The target was a hemerythrin-like domain-containing protein from unclassified Betaproteobacteria.

Target sequence: MPKTKPTTPSAIELLKQDHDYLKQAYRRFEKMDRQDRPALRALVGDVCRVLETHVKLEEELFYPAVRKVLGDEDLMHEAEIAHDFAKILVGRLKRMKVTDSAYVATFTVLCEYVMQHIKDEESEIFDKAKRRKLDLQALGRKLIARKIDLEEAK

Starting nanobody, numbered sequentially along the chain: EVQLVESGGGLVQPGGSLRLSCAASGFTVAYYNMAWFRQAPGKEREFVAESRRSGKTDYGASVVGRFTMSRDDSKNTVYLQMNSLRAEDTAVYYCAAKNGGPSRGPANYWGQGTLVTVSS

In silico complex, binder last:
Amino acid sequence: MPKTKPTTPSAIELLKQDHDYLKQAYRRFEKMDRQDRPALRALVGDVCRVLETHVKLEEELFYPAVRKVLGDEDLMHEAEIAHDFAKILVGRLKRMKVTDSAYVATFTVLCEYVMQHIKDEESEIFDKAKRRKLDLQALGRKLIARKIDLEEAK
Amino acid sequence: EVQLVESGGGLVQPGGSLRLSCAASGFTVAYYNMAWFRQAPGKEREFVAESRRSGKTDYGASVVGRFTMSRDDSKNTVYLQMNSLRAEDTAVYYCAAKNGGPSRGPANYWGQGTLVTVSS
């Protein structure tokens, strides 16, 4: 029986794939040897890169489309403010050395905050957006194209 | 659940060709950078090829000009066409996926590998 398939991935499916990566990265962080500084720096660097791209995709493409159909400005502002807090901690980590005494603590706080943001976003924004007249497949195509552009710009 | 399943390995004579496939499930290949690595017995894992989601490709020095990597986003699959095979290409070949970051760095997801043996 051939594998038929799939519909074009929805914007929500794609964004959840980023969320799944971030969840898995935090689990790796929780179990890793934090004295392995090269591994720690690589993991933190990967998480920061994925977060920055993910946030840009949401703010440039996903949130504007969702705002039009949800009509809940408080919810959208809360999401954007959560992103601003994450951006501050990412900026701090980029200026720190892996040997800085606050490096692990700063990353821990970032991860815990990001995990809560993901939970809230999936339960409030994603669930509500699925129920509205929004072409999530067309938006998914835009996310893929923009992710390519963002990676190739540098 | 993420899975990468390689196929197409086998025994081939020097100068021959093989085409490896890697079928992905649980994520969208078009959203990831995909790569092939290989590991010969007693050696460290070696970068073979990368296909970035943009379509740009990069190859390890030992295979450039002989191997071609491609992707078929509609089938969620990547391929490695290996031509002009040599004994030193004998290895287990692994498909890998990364949600960004530098070429040749650690991947987020790995397949189980497929054995290629080049022997007369």
């Amino acid at each position: 029986m051939p594998k038929t398939k799939p519909t074009t991935p929805s914007a929500i499916e794609l964004l959840k794939q980023d969320h799944d990566y971030l969840k898995q990265a935090y689990r790796r962080f929780e179990k890793m040897d934090r004295q392995d500084r090269p591994a720690l720096r690589a993991l933190v660097g990967d998480v920061c890169r994925v977060l920055e791209t993910h946030v840009k995709l949401e703010e440039e493409l996903f949130y504007p489309a969702v705002r039009k159909v949800l009509g809940d400005e408080d919810l959208m502002h809360e999401a954007e403010i959560a992103h601003d807090f994450a951006k501050i901690l990412v900026g701090r980590l980029k200026r720190m050395k892996v040997t800085d005494s606050a490096y692990v603590a700063t990353f821990t706080v970032l991860c815990e905050y990001v995990m809560q943001h993901i939970k809230d976003e999936e339960s409030e924004i994603f669930d509500k957006a699925k129920r509205r007249k929004l072409d999530l497949q067309a938006l998914g195509r835009k996310l893929i194209a923009r992710k390519i552009d963002l990676e190739e710009a540098k | 659940e993420v899975q990468l399943v390689e196929s197409g390995g086998g025994l081939v004579q020097p100068g021959g060709s093989l085409r490896l496939s890697c079928a992905a499930s649980g994520f969208t290949v078009a959203y990831y950078n995909m790569a092939w690595f290989r590991q010969a017995p007693g050696k460290e894992r070696e970068f073979v090829a990368e296909s970035r989601r943009s379509g740009k490709t990069d190859y390890g020095a030992s295979v450039v000009g002989r191997f071609t990597m491609s992707r078929d986003d509609s089938k969620n699959t990547v391929y490695l066409q290996m031509n002009s095979l040599r004994a030193e290409d004998t290895a287990v070949y692994y498909c890998a996926a990364k949600n960004g970051g530098p070429s040749r760095g650690p991947a987020n997801y790995w397949g189980q590998g497929t054995l290629v043996t080049v022997s007369s």

All structures here were modeled and all outcomes computed, so read any effect on binding as a prediction rather than a measurement.

## Mutant 1: Y32R

Y32, in the binder's CDR1, only grazed target Q17. Y32R scored far below the starting design, which remained the baseline. The mutant could not be placed on the target with confidence, so its contacts were unknown. A flexible, positively charged side chain may have been a poor substitute for a ring that helped organize the loop.

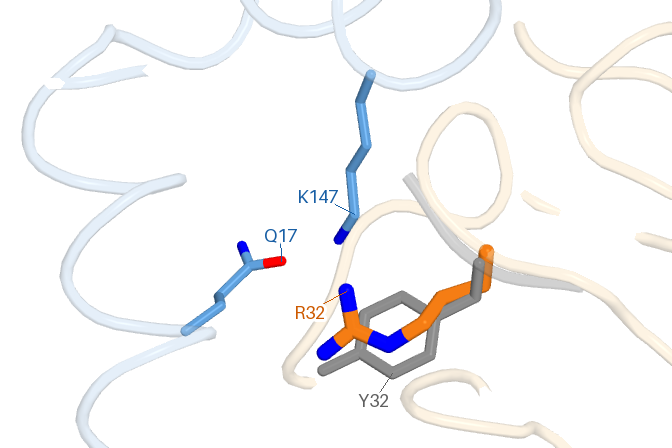
Y32R laid onto the earlier design's pose, with the old side chain in gray, the new one in orange and target Q17 and K147 in blue. Here and below, any dashes link polar atoms that lie close in one sampled model; the description keeps to bonds found in a majority of the models.

## Mutant 2: N99H

In CDR3, binder N99 hydrogen-bonded to target D18 and K147 and packed against Y21 and V50. N99H ranked lower than the baseline and was dropped. No reliable pose emerged. Asparagine's compact amide can donate to an acid while accepting from a lysine, and the bulkier histidine ring probably could not reproduce that geometry.

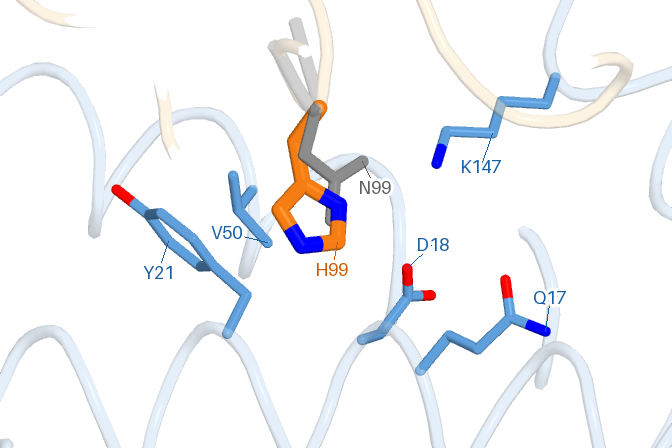
N99H with target Q17, D18, Y21, V50 and K147.

## Mutant 3: K56Y

K56, in the binder's CDR2, made only marginal contact with target E152. The predicted effect of K56Y was negative, and the lysine stayed. The mutant's placement was uncertain. Removing a positive charge near a glutamate could have mattered, though so faint a contact was thin evidence for that explanation.

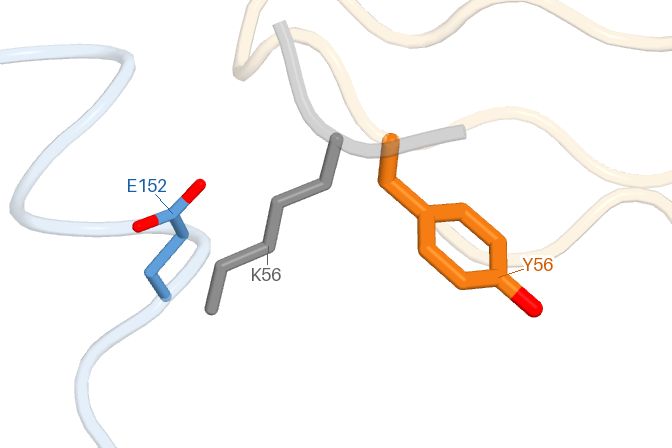
K56Y with target E152.

## Mutant 4: F27L

Binder F27, in CDR1, brushed target Q17. F27L scored above the starting design and became the baseline. L27 touched Q17 just as lightly, so the contacts did not explain the gain. This position often tucks into the body of a nanobody, and leucine may have supported a more suitable CDR1 shape.

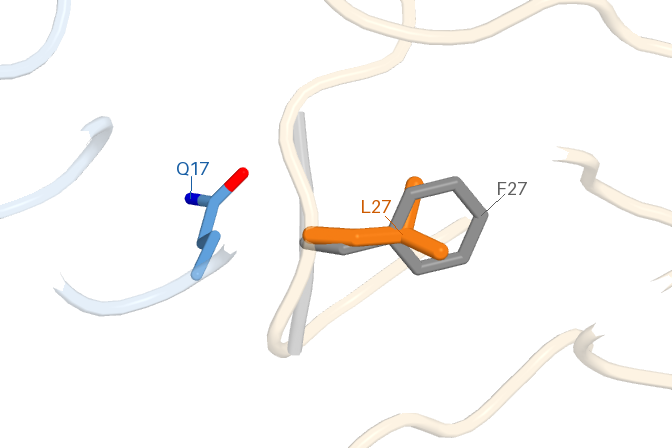
F27L with target Q17.

## Mutant 5: A30S

A30, in the binder's CDR1, sat at the edge of contact with target I144. A30S was predicted to be harmless but no real help, and it was not carried forward. S30 made the same glancing contact, which suggested that there was room for a hydroxyl here but little for it to do.

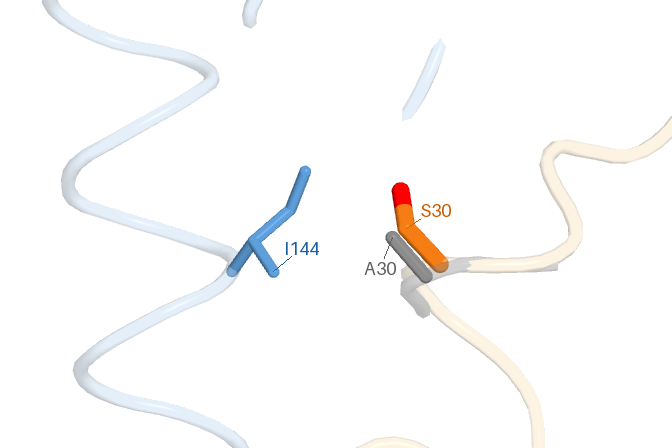
A30S with target I144.

## Mutant 6: Y31F

Binder Y31, in CDR1, packed among target L14, D18, L57, I144 and K147. It also hydrogen-bonded to D18 and, through its backbone, to K147. Y31F ranked far lower than the baseline and was discarded, with no dependable pose to inspect. Phenylalanine differs from tyrosine only in lacking the hydroxyl, which pointed to the bond with D18. Covering a carboxylate with a ring that offers it no donor is usually costly.

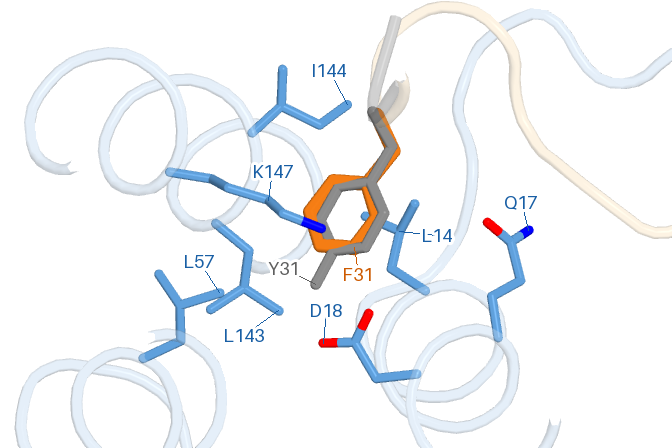
Y31F with target L14, Q17, D18, L57, L143, I144 and K147.

## Mutant 7: K56Y with L27

K56Y was tried again, this time on the baseline carrying L27, where binder K56 packed against target E152 and formed a salt bridge with it. The substitution was predicted to be harmful, and K56 was retained. Y56 hardly reached E152. Both results at this position were consistent with a preference for a positive charge beside that glutamate.

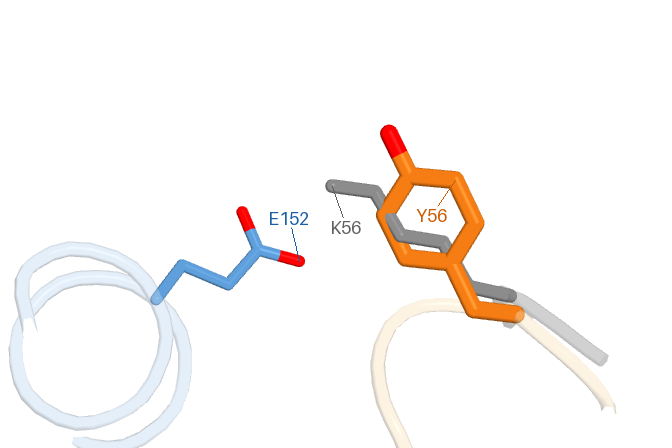
K56Y with target E152.

## Mutant 8: N33E

In the baseline, binder N33 of CDR1 was only lightly in touch with target E151. N33E scored about level with it and was not kept. E33 had no consistent contact with the target, while binder Y32 gained packing on target Q17 and binder R53 on target E151. The new acid apparently stayed far enough from E151 to avoid much repulsion.

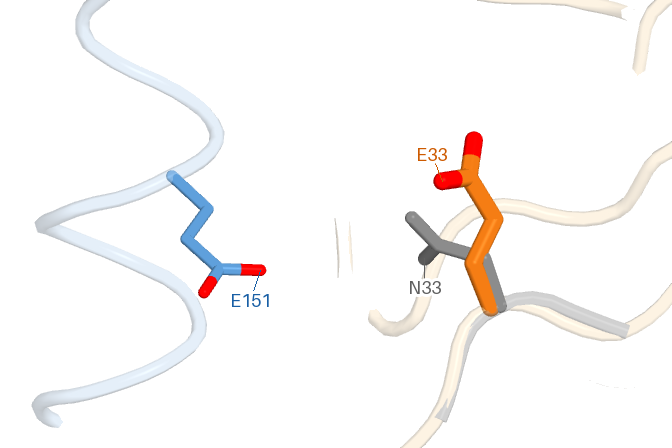
N33E with target E151.

## Mutant 9: R53L

R53, in the binder's CDR2, packed on target K147 and I148 and formed a salt bridge with E151, but its charge also lay close to that of K147. The predicted effect of R53L was strongly positive, and this mutant became the baseline, now carrying L27 and L53.

Leucine kept the packing on K147 and I148. In CDR3, the backbone of binder N99 gained a hydrogen bond to target R49, and that of binder G101 gained one to target E151. The likely reading was that isoleucine and the aliphatic stem of lysine presented a greasy patch, which leucine could cover without repulsion. Giving up the salt bridge may also have freed E151 for CDR3.

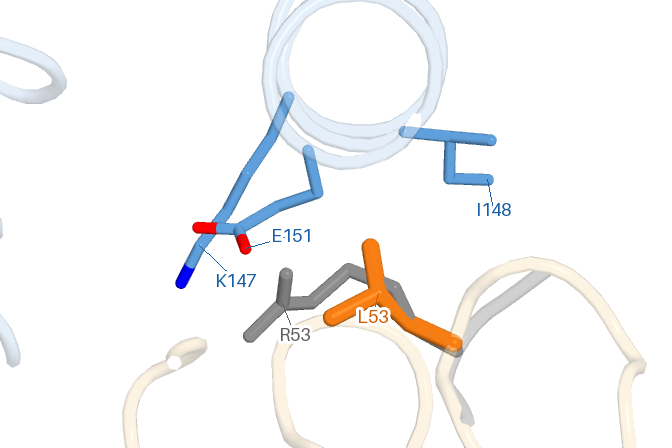
R53L with target K147, I148 and E151.

## Mutant 10: G100Y

Binder G100, in CDR3, skimmed target R49, K147 and E151. G100Y scored far below the baseline and was set aside. Y100 packed on target R49, E151 and K154, but the backbone bonds from binder N99 to R49 and from binder G101 to E151 disappeared. Making room for the ring probably displaced the loop, at a cost the added packing did not repay.

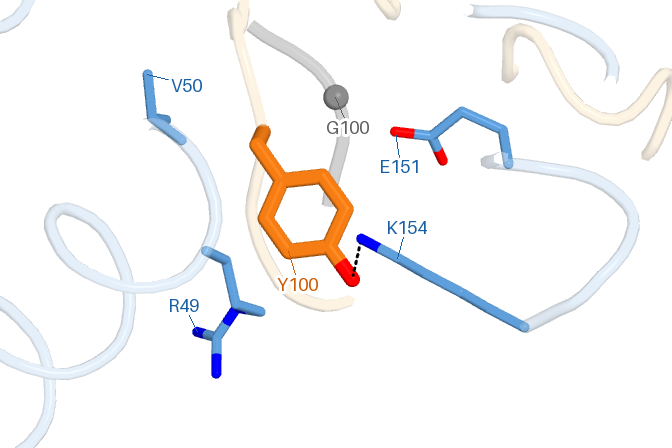
G100Y with target R49, V50, E151 and K154.

## Mutant 11: G100P

G100P replaced the same glycine, with its faint contacts to target R49, K147 and E151. It ranked lower, leaving the baseline unchanged. P100 packed on target K147 and E151, while binder A30 picked up target I144 and binder P102 picked up target R49. However, binder N99 lost its hydrogen bonds to target D18, R49 and K147. Together with G100Y, this suggested that the loop relied on glycine's small size and backbone freedom to seat N99.

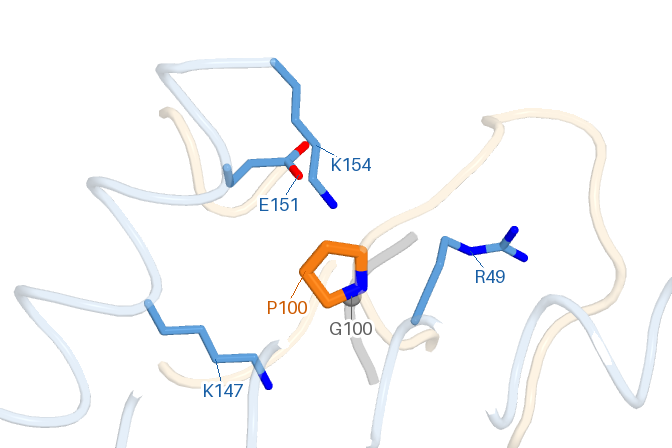
G100P with target R49, K147, E151 and K154.

## Mutant 12: G101Y

The next CDR3 residue, binder G101, hydrogen-bonded through its backbone to target E151. G101Y was predicted to be very harmful and was not adopted. Y101 packed on target K154, and its backbone bonded to R49 instead of E151, while binder N99 lost its own backbone bond to R49. The bulky side chain seemed to have forced a less favorable loop arrangement.

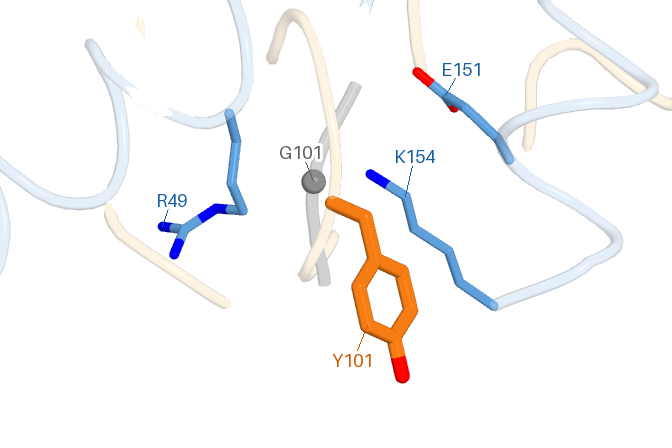
G101Y with target R49, E151 and K154.

## Mutant 13: L27S

Binder L27 had only slight contact with target Q17. With L27S the predicted effect was strongly negative, so leucine stayed. The nanobody adopted a different pose, in which S27 hydrogen-bonded to the backbone of T7 in a target loop. Since phenylalanine and leucine both fared better, position 27 probably needed a hydrophobic side chain to brace CDR1, however little it touched the target.

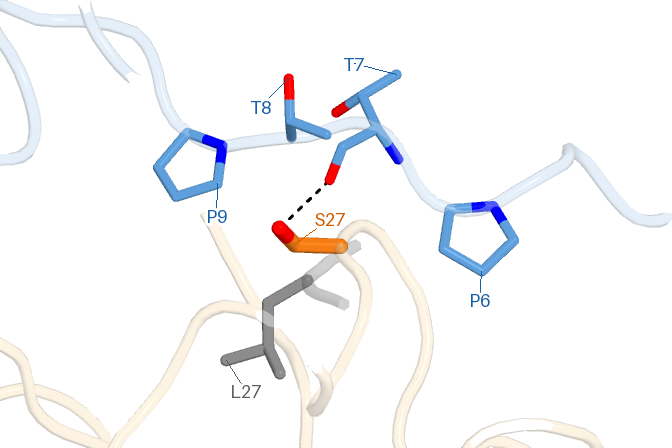
L27S with the old binder laid onto the new pose, showing target P6, T7, T8 and P9.

## Mutant 14: N99E

Binder N99 now hydrogen-bonded to target D18 and K147, reached R49 through its backbone and packed on V50. N99E ranked far lower than the baseline and went no further. E99 formed a salt bridge with target K147 and packed on Y21 and V50, and binder A30 gained packing on target I144. But the new carboxylate also sat close to target D18, and repulsion probably outweighed the bridge. Like histidine, glutamate seemed unable to match a small neutral amide between opposite charges.

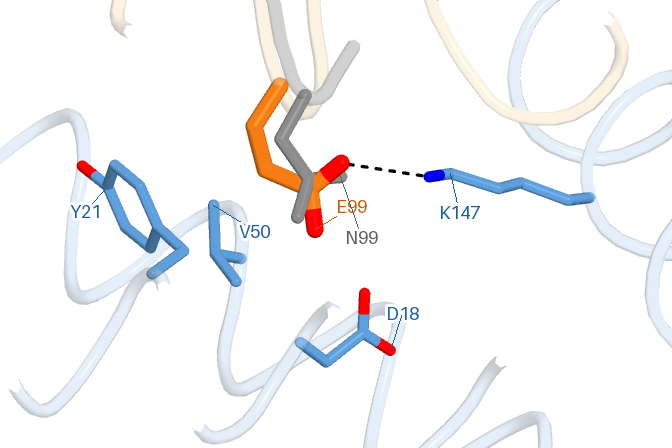
N99E with target D18, Y21, V50 and K147.

## Mutant 15: Y31W

Binder Y31 still lay against target L14, D18, L57, I144 and K147, with a hydrogen bond to D18 and a backbone bond to K147. Y31W was predicted to be helpful, and it joined L27 and L53 in a new baseline.

W31 preserved those interactions, extended the packing to target L143 and added a hydrogen bond to the backbone of L14. Binder G100 also gained a backbone bond to target R49. The larger indole appeared to fill this mostly hydrophobic pocket between helices more completely, while its NH supplied the donor that phenylalanine had lacked.

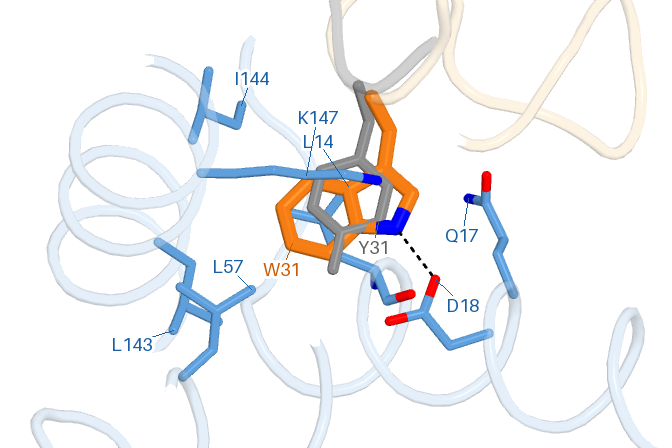
Y31W with target L14, Q17, D18, L57, L143, I144 and K147.

## Mutant 16: L53R

In the baseline carrying W31, binder L53 packed on target K147, I148 and E151. L53R, which restored the original arginine, scored far below it, and leucine was kept. The modeling gave no trustworthy pose. The result mirrored R53L and supported the inference that a positive charge next to target K147 was a liability, even with E151 available as a partner.

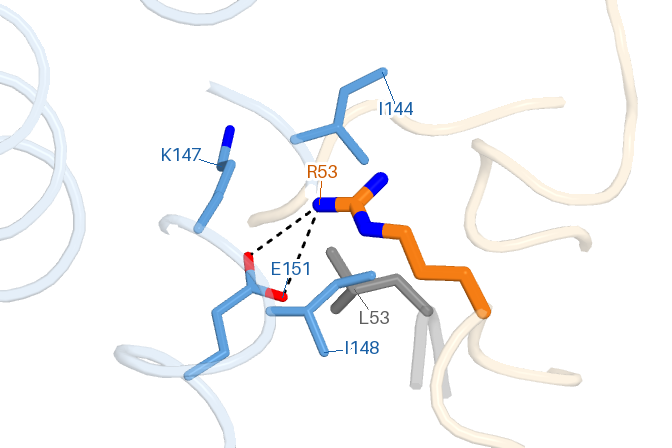
L53R with target I144, K147, I148 and E151.

## Mutant 17: Y32F

By this point binder Y32 both packed on target Q17 and hydrogen-bonded to it. The predicted effect of Y32F was roughly neutral, and the baseline kept its tyrosine. F32 retained the packing without the hydrogen bond. Set beside Y32R, this suggested that the ring mattered here and the hydroxyl was dispensable, in contrast to position 31.

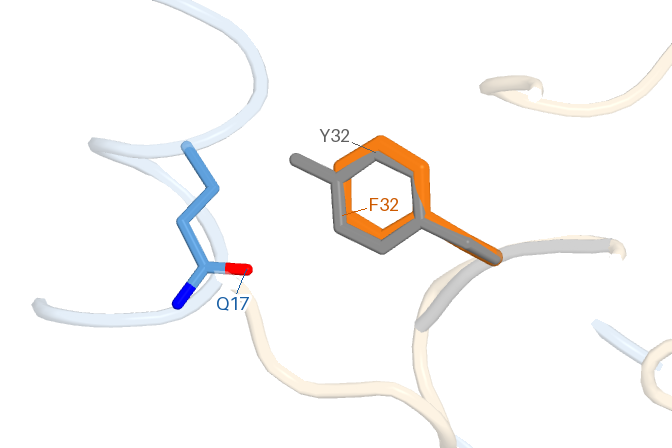
Y32F with target Q17.

## Mutant 18: A30Y

Binder A30 was still only just within reach of target I144. A30Y ranked lower than the baseline and was not carried forward. Y30 hydrogen-bonded to target T7 and packed on T7, T8, P9 and I144. Meanwhile binder T28 lost its packing on target L14, and both T28 and binder Y32 lost hydrogen bonds to target Q17. Serine had been tolerated, so the likely problem was bulk that shifted CDR1 away from its existing partners.

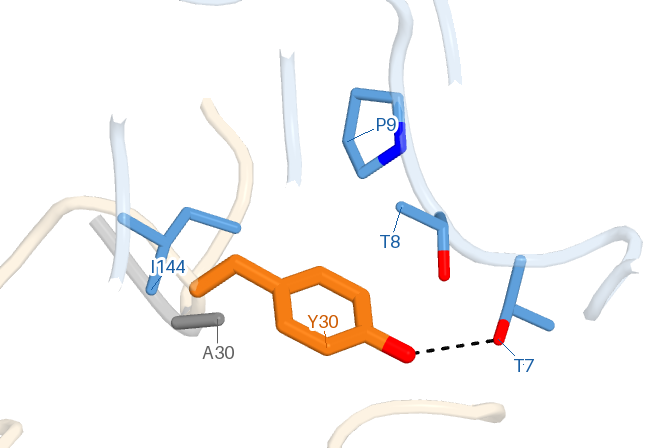
A30Y with target T7, T8, P9 and I144.

## What the target wanted from a binder

The best design overall was mutant 15, which combined F27L, Y31W and R53L. It ranked far higher than the starting nanobody, and its interface was predicted with confidence.

Final sequence: EVQLVESGGGLVQPGGSLRLSCAASGLTVAWYNMAWFRQAPGKEREFVAESRLSGKTDYGASVVGRFTMSRDDSKNTVYLQMNSLRAEDTAVYYCAAKNGGPSRGPANYWGQGTLVTVSS

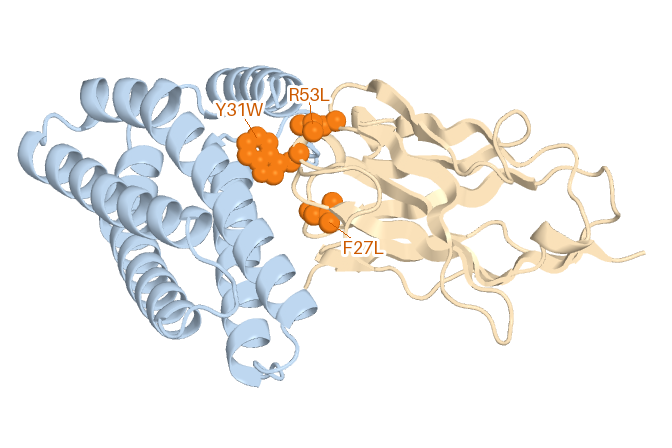
The whole final complex, with the target in pale blue, the binder in pale orange and the side chains that differ from the start as orange spheres.

The predictions favored a large aromatic with a hydrogen-bond donor at binder position 31, filling the pocket of target L14, L57, L143 and I144 while satisfying D18. At binder position 53 they favored an uncharged, hydrophobic leucine against target K147 and I148. In CDR3 they preferred the small amide of N99 between target D18 and K147, followed by glycines at 100 and 101 whose backbones bonded to target R49 and E151.

Around that core, the preferred binder residues were leucine at 27, something small at 30, an aromatic at 32 and lysine at 56, near target E152. Binder T28 (on target P9, L14 and Q17), S54 (on target E152) and N108 (on target Y21) also contributed contacts, but they were never varied.

The models argued against a positive charge at binder position 53 or 32, an acid or histidine at 99, a ring without a donor at 31 and a small polar residue at 27. They also disfavored proline at 100 and bulk at 30, 100 or 101, where each new contact came with the loss of hydrogen bonds the interface already had.